Designing an antibody against a PilZ domain-containing protein

The target is a PilZ domain-containing protein, possibly just one domain of it. The binder is an antibody Fv, with a heavy chain (HC) and a light chain (LC).

Target sequence: MSEDSRTEQRRRTLKGGKIVFNDGFSTFDCTIRNLSEGGAKLLVASPVGIPKRFRLALDDGRSFDCETAWLGDGEIGVKFVTSD

Starting design: VH: EVQLQESGPSLVKPSQTLSLTCSVTGDLSSVILLSWIRKFPGNKLEYMGYIDNNGDTLYHPSLKSRISITRDTSKNQYYLQLNSVTTEDTATYYCASGVLYVWGAGTTVTVSS VL: DIVLTQSPATLSVTPGDSVSLSCRASQSISNDLHWYQQKSHESPRLLIKYAKYLESGIPSRFSGSGSGTDFTLSINSVETEDFGMYFCQQSYEELLTFGGGTKLEIK

In silico complex, binder last:
């Protein structure tokens, strides 16, 4: 029986990050509220101008290709995507 | 660049409520949540809690019965209230943005009769 | 609560010396450890985030290393403006905690 590597699922965090798009020329600050293997909840100052797809760069050095799953006031939910 | 500045009374009597304001200027879009931290005599730092841009809060468990962190987004101001203070609440109080990357200058509060 | 223990409490050095400051966590905190400098009459200033990433505008003589429970801040060739307090801070849990500090002072 193998152990799952999902130790980071659903833990609330205060990790800083950036939403990166426009070939790296544009960024918005965010705070990662929740982080799991498949996605994240991001706190943002405004959801306005955030594209459907972007790269999420965490201040801890990790990064993810993301697709917006839902938008709320001051927050967005994202899923991590893999290229085929 | 964002700037943070604390304001409020420097002297509060025991059993009263300590009320502080954090005013935010500059790049307001970089402030996604606002934290309060205090430094006691002897250089010990204590994280008190935060409020995020949805109004959700986190409070240090030892303060949970006495603390309130609120905000007024139209004024770009954040507020700390600490009820029923004692001399052990004497400290320098700071506000800080985000994940503590930017700090205010701090305001020293003495709790004394 | 995650306890961070800094050592030494005080470090007396001459400008030009190279020094290392220790921070040890009561449990593994991965790389979620940050370093701040606080000079007299100033607010804390972020130096290093996530154990090793130098904050913009911080001189390259500062560096950080470690993961898990043992972390080190290094200053190569201390300058006179480096004297002051140094604090570590963890963000592994959202209830953030700080170390007790190391005072870097002139010998």
């Amino acid at each position: 029986m193998s152990e799952d590597s999902r130790t980071e699922q659903r833990r609330r965090t205060l990790k800083g990050g950036k939403i990166v798009f426009n070939d790296g020329f544009s960024t918005f600050d965010c705070t990662i509220r929740n982080l799991s293997e498949g996605g994240a909840k991001l706190l943002v100052a405004s959801p306005v101008g955030i594209p459907k797809r972007f790269r999420l760069a965490l201040d801890d050095g990790r990064s993810f290709d993301c697709e917006t799953a839902w938008l709320g006031d001051g927050e967005i939910g994202v899923k991590f995507v893999t290229s085929d | 660049e964002v700037q943070l500045q604390e304001s409020g009374p420097s002297l509060v009597k025991p059993s009263q409520t300590l009320s502080l304001t954090c005013s935010v200027t500059g790049d307001l879009s970089s402030v996604i949540l606002l934290s309060w931290i205090r430094k006691f005599p002897g250089n010990k730092l204590e994280y008190m809690g935060y409020i995020d841009n949805n109004g959700d809060t986190l409070y240090h468990p030892s303060l949970k019965s006495r603390i309130s962190i609120t905000r007024d987004t139209s004024k770009n101001q954040y507020y700390l209230q600490l009820n029923s203070v004692t001399t052990e609440d004497t400290a320098t109080y700071y506000c800080a943005s985000g994940v503590l990357y930017v700090w205010g200058a701090g305001t020293t509060v003495t709790v004394s009769s | 609560d995650i306890v961070l223990t800094q050592s030494p409490a005080t470090l007396s050095v001459t400008p030009g010396d190279s020094v290392s400051l220790s921070c040890r966590a009561s449990q593994s905190i991965s790389n979620d450890l940050h370093w701040y400098q606080q000079k007299s009459h100033e607010s804390p200033r972020l130096l290093i985030k996530y154990a090793k990433y130098l904050e913009s505008g911080i001189p390259s003589r500062f560096s950080g290393s470690g993961s898990g429970t043992d972390f080190t801040l290094s200053i190569n060739s201390v300058e006179t403006e480096d004297f002051g307090m140094y604090f570590c801070q963890q963000s592994y849990e959202e209830l953030l905690t700080f170390g007790g500090g190391t005072k870097l002072e002139i010998k």

The site spans strands bearing Lys15, Asp29 to Thr31, Arg33, Leu43 and Glu75, and loops bearing Arg12, Leu14, Val44, Ala45, Asp59, Asp60 and Gly74. Antibody residues are marked HC or LC and numbered sequentially along each chain; unmarked residues are the target's.

All structures and outcomes here come from computation, with no assay behind them. Each round mutates the baseline, the best design so far, which changes only when outperformed.

Problem, round 1. What happens with HC Ile32 to Glu, HC Tyr50 to Arg and LC Asp32 to Asn?

Solution. The variant underperforms badly in silico. No reliable pose emerges, so explanations rest on the old contacts. HC Ile32 lies against Asp29, Cys30, Leu43 and Val44, an unlikely home for an acid. HC Arg50 would face the similarly charged Arg33, and LC Asn32 cannot keep the salt bridge to Lys15.

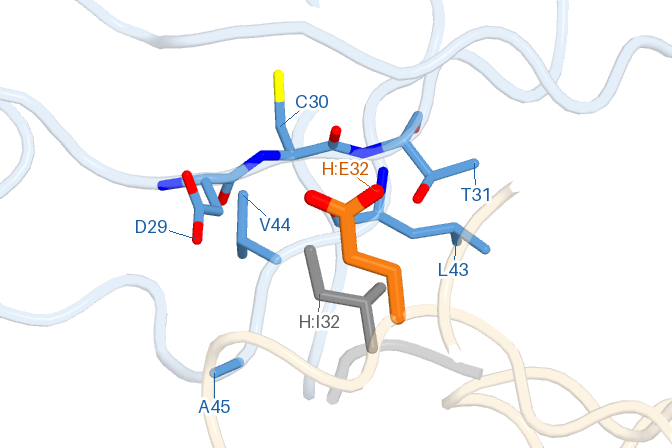
HC Ile32 to Glu, laid onto the baseline pose near Asp29, Leu43 and Val44, with the old side chain gray, the new orange and target residues blue. Only one of the repeated predictions is pictured each time, with dashes for its possible hydrogen bonds; a bond that most other predictions lack is treated as absent in the text.

Problem, round 2. How do HC Ser29 to Thr, HC Asn53 to Gly and LC Tyr92 to Ser fare?

Solution. They make little difference in silico. HC Thr29 sits more snugly on Ala45, while HC Gly53 gives up hydrogen bonds to the Val44 and Gly74 backbone, and LC Ser92 lets go of Arg11. Those contacts seem dispensable in this combination.

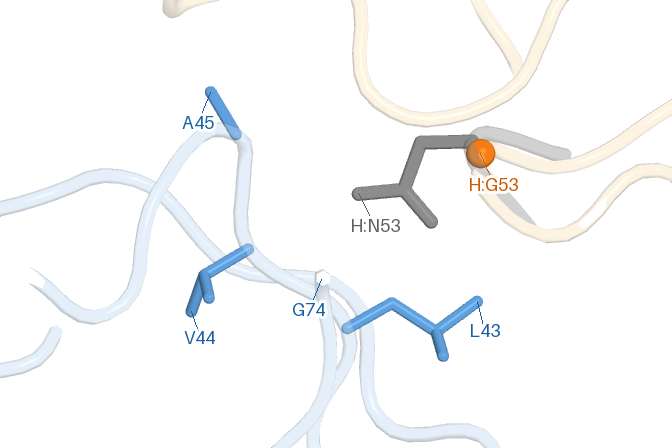
HC Asn53 to Gly beside Val44 and Gly74.

Problem, round 3. What follows from HC Asn54 to Thr and LC Tyr53 to Phe?

Solution. The pair outperforms in silico and enters the baseline. HC Thr54 packs against Glu75, where asparagine made a hydrogen bond. LC Phe53, lacking the hydroxyl, covers Gly61 as well as Asp60. Close packing may matter more than polar groups at these spots.

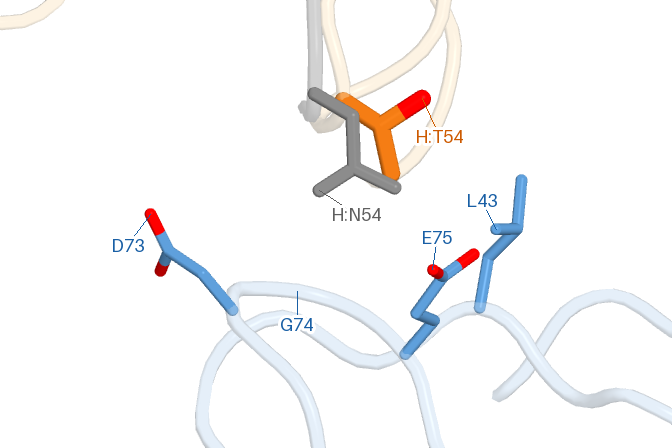
HC Asn54 to Thr near Glu75.

Problem, round 4. What about HC Tyr50 to Leu with HC Asp52 to Phe?

Solution. This is expected to hurt greatly. HC Leu50 loses the hydrogen bond to Arg33 and only grazes Leu14. HC Phe52 contacts Leu14, Arg33 and Leu43 but cannot form aspartate's salt bridge. Arg33 thus loses both polar partners, a likely cause, and HC Asp56 also parts from Arg12.

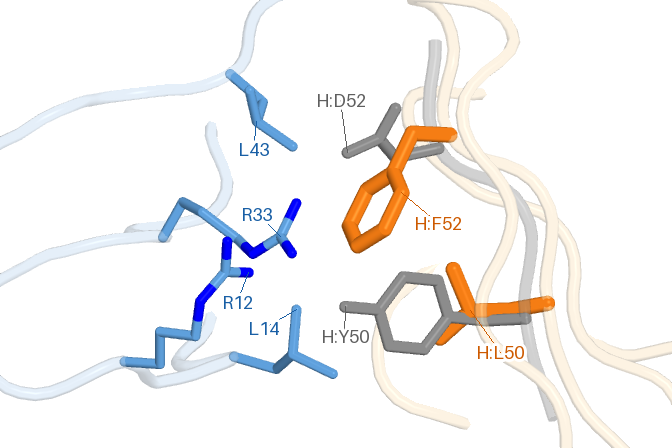
HC Asp52 to Phe and HC Tyr50 to Leu around Leu14, Arg33 and Leu43.

Problem, round 5. Do HC Ile32 to Leu and LC Tyr50 to Trp help or hurt?

Solution. Together they underperform in silico. HC Leu32 trades Asp29 for Thr31 and Ala45, keeping Cys30, Leu43 and Val44. The larger LC Trp50 stays on Asp60 but exchanges Asp59 for Lys15. This round cannot separate their effects.

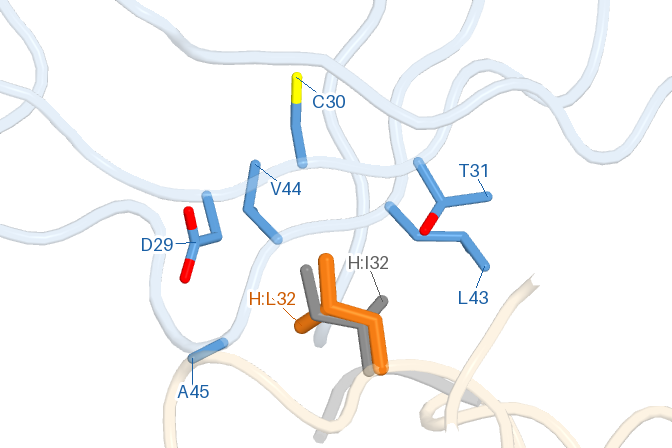
HC Ile32 to Leu among Cys30, Thr31, Leu43 and Ala45.

Problem, round 6. What if HC Ile32 to Leu comes with HC Asp56 to Glu and HC Val99 to Ile?

Solution. These are expected to help, and all three carry forward. HC Leu32 packs as in round 5, which casts suspicion on that round's tryptophan. The longer HC Glu56 keeps the salt bridge to Arg12. HC Ile99 stays on Leu14 and Lys15 but leaves Gly16, and LC Glu94 gains contact with Leu14. No single mutation can take the credit.

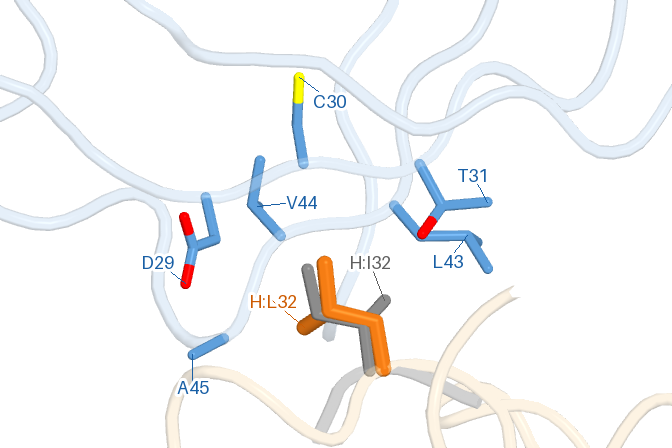
HC Ile32 to Leu beside Cys30, Leu43 and Val44.

Problem, round 7. How does the site take HC Leu32 to Phe and HC Asp52 to Tyr?

Solution. The design underperforms by a wide margin in silico. HC Phe32 adds Asp29 to leucine's contacts, and HC Tyr52 still meets Leu43. Nearby, however, HC Tyr50 loses its hydrogen bond to Arg33, as does HC Asn53 to Gly74. The rings may be crowding their neighbours.

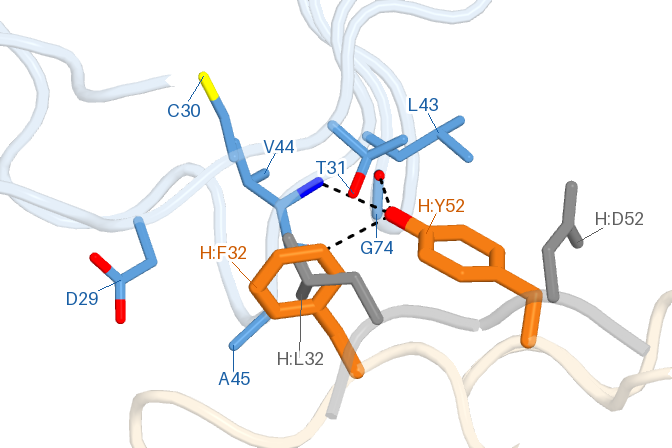
HC Leu32 to Phe and HC Asp52 to Tyr near Thr31, Leu43 and Gly74.

Problem, round 8. What comes of HC Asn53 to His and LC Tyr50 to Lys?

Solution. They are expected to hurt severely. The complex cannot be placed with confidence. Histidine may be too large for asparagine's place against the Val44 and Gly74 backbone. Lysine might complement Asp59 and Asp60, but it removes a ring that rests on both and brings positive charge near Lys15.

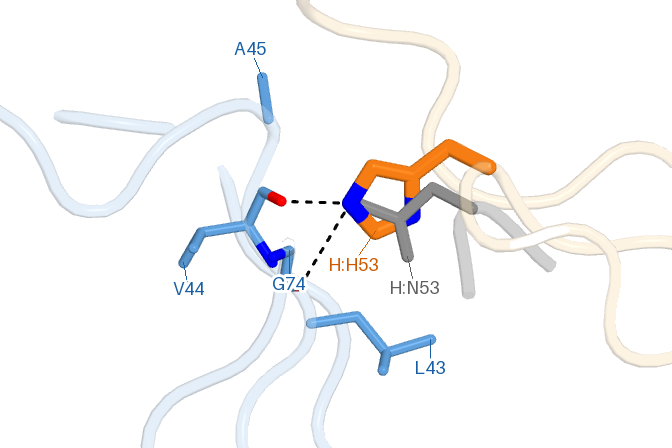
HC Asn53 to His by Val44 and Gly74.

Problem, round 9. Where do HC Ser29 to Arg, HC Asn53 to Ala and HC Tyr101 to Leu lead?

Solution. The trio underperforms in silico. HC Arg29 reaches well beyond serine, lying on Phe28 and Ala45 and hydrogen-bonding to the Ser46 and Val48 backbone. HC Ala53 retains only a touch on Gly74, and HC Leu101 loses Asp59. Since round 2 tolerates losing the HC Asn53 bonds, the missing hydrogen bond to Asp59 is a plausible cost.

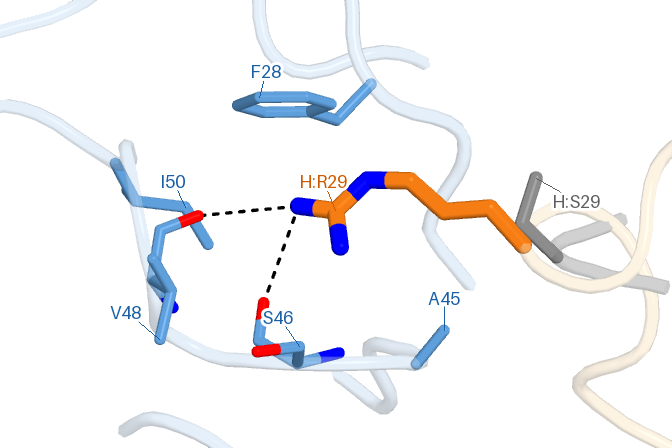
HC Ser29 to Arg near Phe28, Ala45, Ser46 and Val48.

Problem, round 10. What do HC Leu33 to Pro, HC Thr54 to Ser and HC Ile99 to Arg do?

Solution. In silico, they underperform heavily. HC Pro33 moves closer to Leu14, HC Ser54 leaves Glu75, and HC Arg99 abandons Leu14 while gaining Gly16 and a salt bridge to Asp59. HC Leu32 also comes off Leu43, Val44 and Ala45, perhaps because the adjacent proline reshapes the loop.

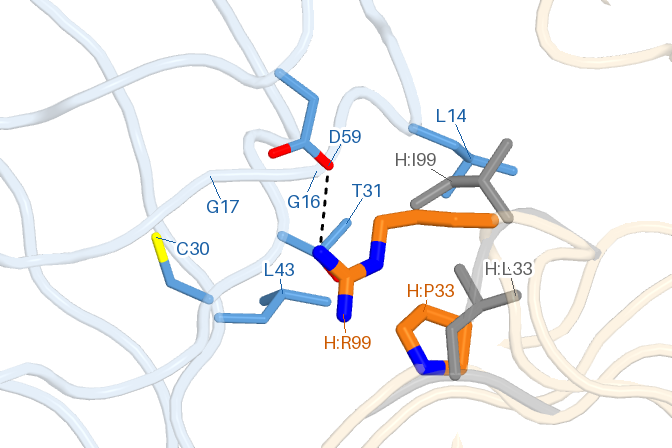
HC Ile99 to Arg and HC Leu33 to Pro near Leu14, Gly16 and Asp59.

Problem, round 11. How about HC Asn53 to Tyr with LC Phe53 to His?

Solution. The pair is expected to hurt considerably. HC Tyr53 hydrogen-bonds to the backbone of Ala45 instead of Val44 and Gly74, and HC Leu32 slips off Leu43. LC His53 bonds to the Asp60 backbone but uncovers Gly61. The new bonds apparently cannot repay the lost packing.

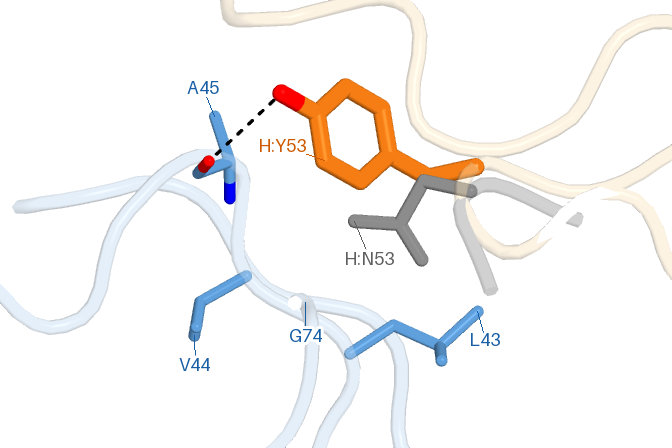
HC Asn53 to Tyr near Val44, Ala45 and Gly74.

Problem, round 12. What results from HC Ser29 to Ile, HC Leu32 to Val and HC Asn53 to Met?

Solution. This variant strongly underperforms in silico. HC Ile29 merely brushes Ala45, much like serine. The shorter HC Val32 no longer reaches Cys30 or Thr31, and HC Met53 lies on Ala45 and Gly74 without hydrogen bonds. Every bulky replacement at HC 53 so far accompanies a large drop, suggesting limited room.

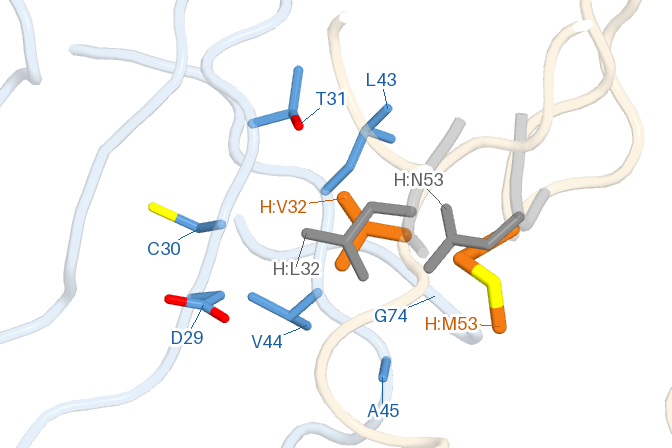
HC Leu32 to Val and HC Asn53 to Met near Cys30, Thr31, Ala45 and Gly74.

Problem, round 13. What is the effect of HC Leu33 to Ile and LC Tyr92 to Asn?

Solution. The design outperforms in silico and becomes the baseline. Where leucine only skims Leu14, HC Ile33 settles on both Leu14 and Thr31, perhaps because it branches closer to the backbone. LC Asn92 releases Arg11, a loss also tolerated in round 2. The tighter packing is a likely contributor, though it is not tested alone.

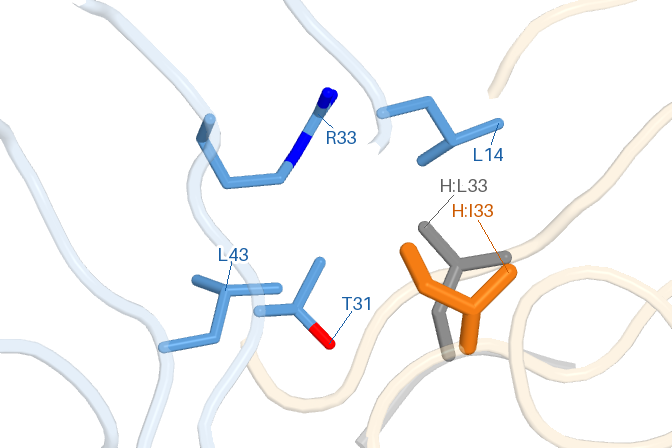
HC Leu33 to Ile beside Leu14 and Thr31.

Problem, round 14. How do HC Tyr50 to His and HC Tyr101 to Phe compare with the baseline?

Solution. They are expected to hurt substantially. The shorter HC His50 loses hydrogen bonds to Arg12 and Arg33 and hardly reaches Leu14. HC Phe101 has no hydroxyl to offer Asp59. HC Ile33 and LC Phe53 lose packing too, so the tyrosines may steady the wider interface.

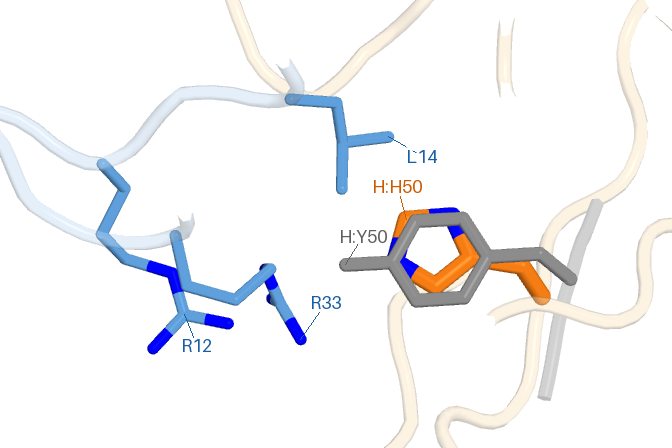
HC Tyr50 to His near Arg12, Leu14 and Arg33.

Problem, round 15. What about HC Leu28 to Val and LC Glu93 to Asp?

Solution. The result is roughly level in silico. Neither original residue holds the target, HC Val28 stays clear, and LC Asp93 only grazes Arg11. Conservative changes at the periphery seem to matter little.

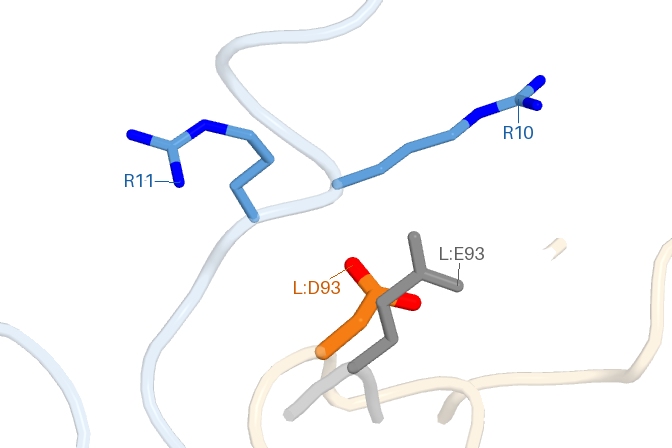
LC Glu93 to Asp near Arg10 and Arg11.

Problem, round 16. What happens with HC Ser29 to Gly and HC Asp52 to Gly?

Solution. The pair underperforms in silico. HC 29 keeps its faint contact with Ala45, but HC Gly52 forfeits both the Arg33 salt bridge and the packing on Leu43. That is the probable cost, even though HC Ile33 now reaches Leu43.

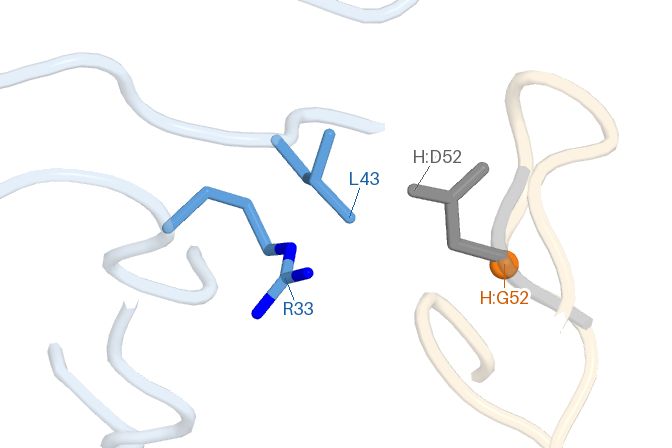
HC Asp52 to Gly beside Arg33 and Leu43.

Problem, round 17. How do HC Ser29 to Glu, LC Glu93 to Asp and LC Leu95 to Asn fare?

Solution. Little change is expected. HC Glu29 leans more on Ala45 without finding a charged partner, and neither LC position engages the target before or after.

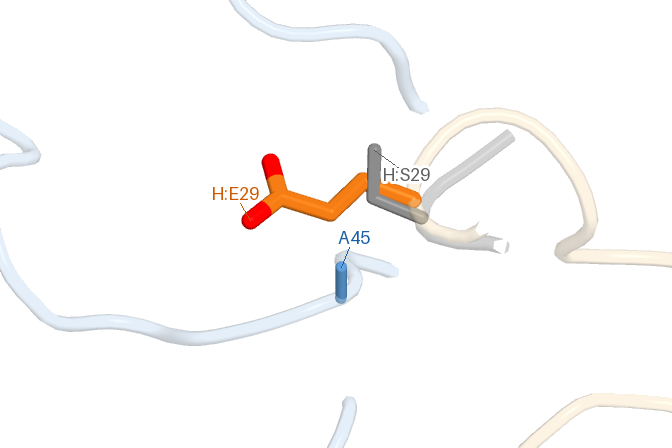
HC Ser29 to Glu next to Ala45.

The best design comes from round 13. It far outperforms the start in silico and has a confidently predicted interface. It carries HC Leu32, Ile33, Thr54, Glu56 and Ile99, plus LC Phe53 and Asn92.

Final design: VH: EVQLQESGPSLVKPSQTLSLTCSVTGDLSSVLILSWIRKFPGNKLEYMGYIDNTGETLYHPSLKSRISITRDTSKNQYYLQLNSVTTEDTATYYCASGILYVWGAGTTVTVSS VL: DIVLTQSPATLSVTPGDSVSLSCRASQSISNDLHWYQQKSHESPRLLIKYAKFLESGIPSRFSGSGSGTDFTLSINSVETEDFGMYFCQQSNEELLTFGGGTKLEIK

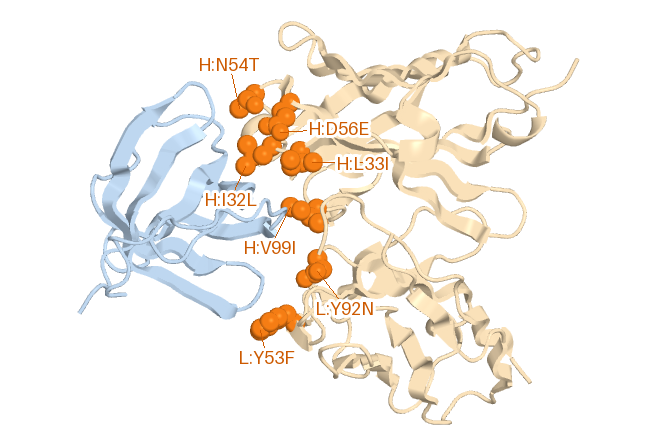
The final complex, with the target pale blue, the binder pale orange and side chains that differ from the start as orange spheres.

The predictions favor medium aliphatic side chains over the target's nonpolar surface: HC Leu32 on the patch from Cys30 and Thr31 to Leu43, Val44 and Ala45, with HC Ile33 and Ile99 on Leu14. Around these, they favor acids facing the basic residues: HC Asp52 at Arg33, HC Glu56 at Arg12, LC Glu94 at both, and LC Asp32 at Lys15.

They also favor tyrosines at HC 50 and HC 101, hydrogen-bonding to the arginines and Asp59 respectively, and LC Tyr50 and Phe53 over the Asp60 loop. HC 53 appears best kept small, with asparagine able to bond to the target's backbone. HC 28 and 29 and LC 92, 93 and 95 look more forgiving.

Although these lessons come from combined mutations, the predictions argue against rings at HC 52, bulk at HC 53, replacing the three contact tyrosines, and putting charge or proline into the aliphatic cluster.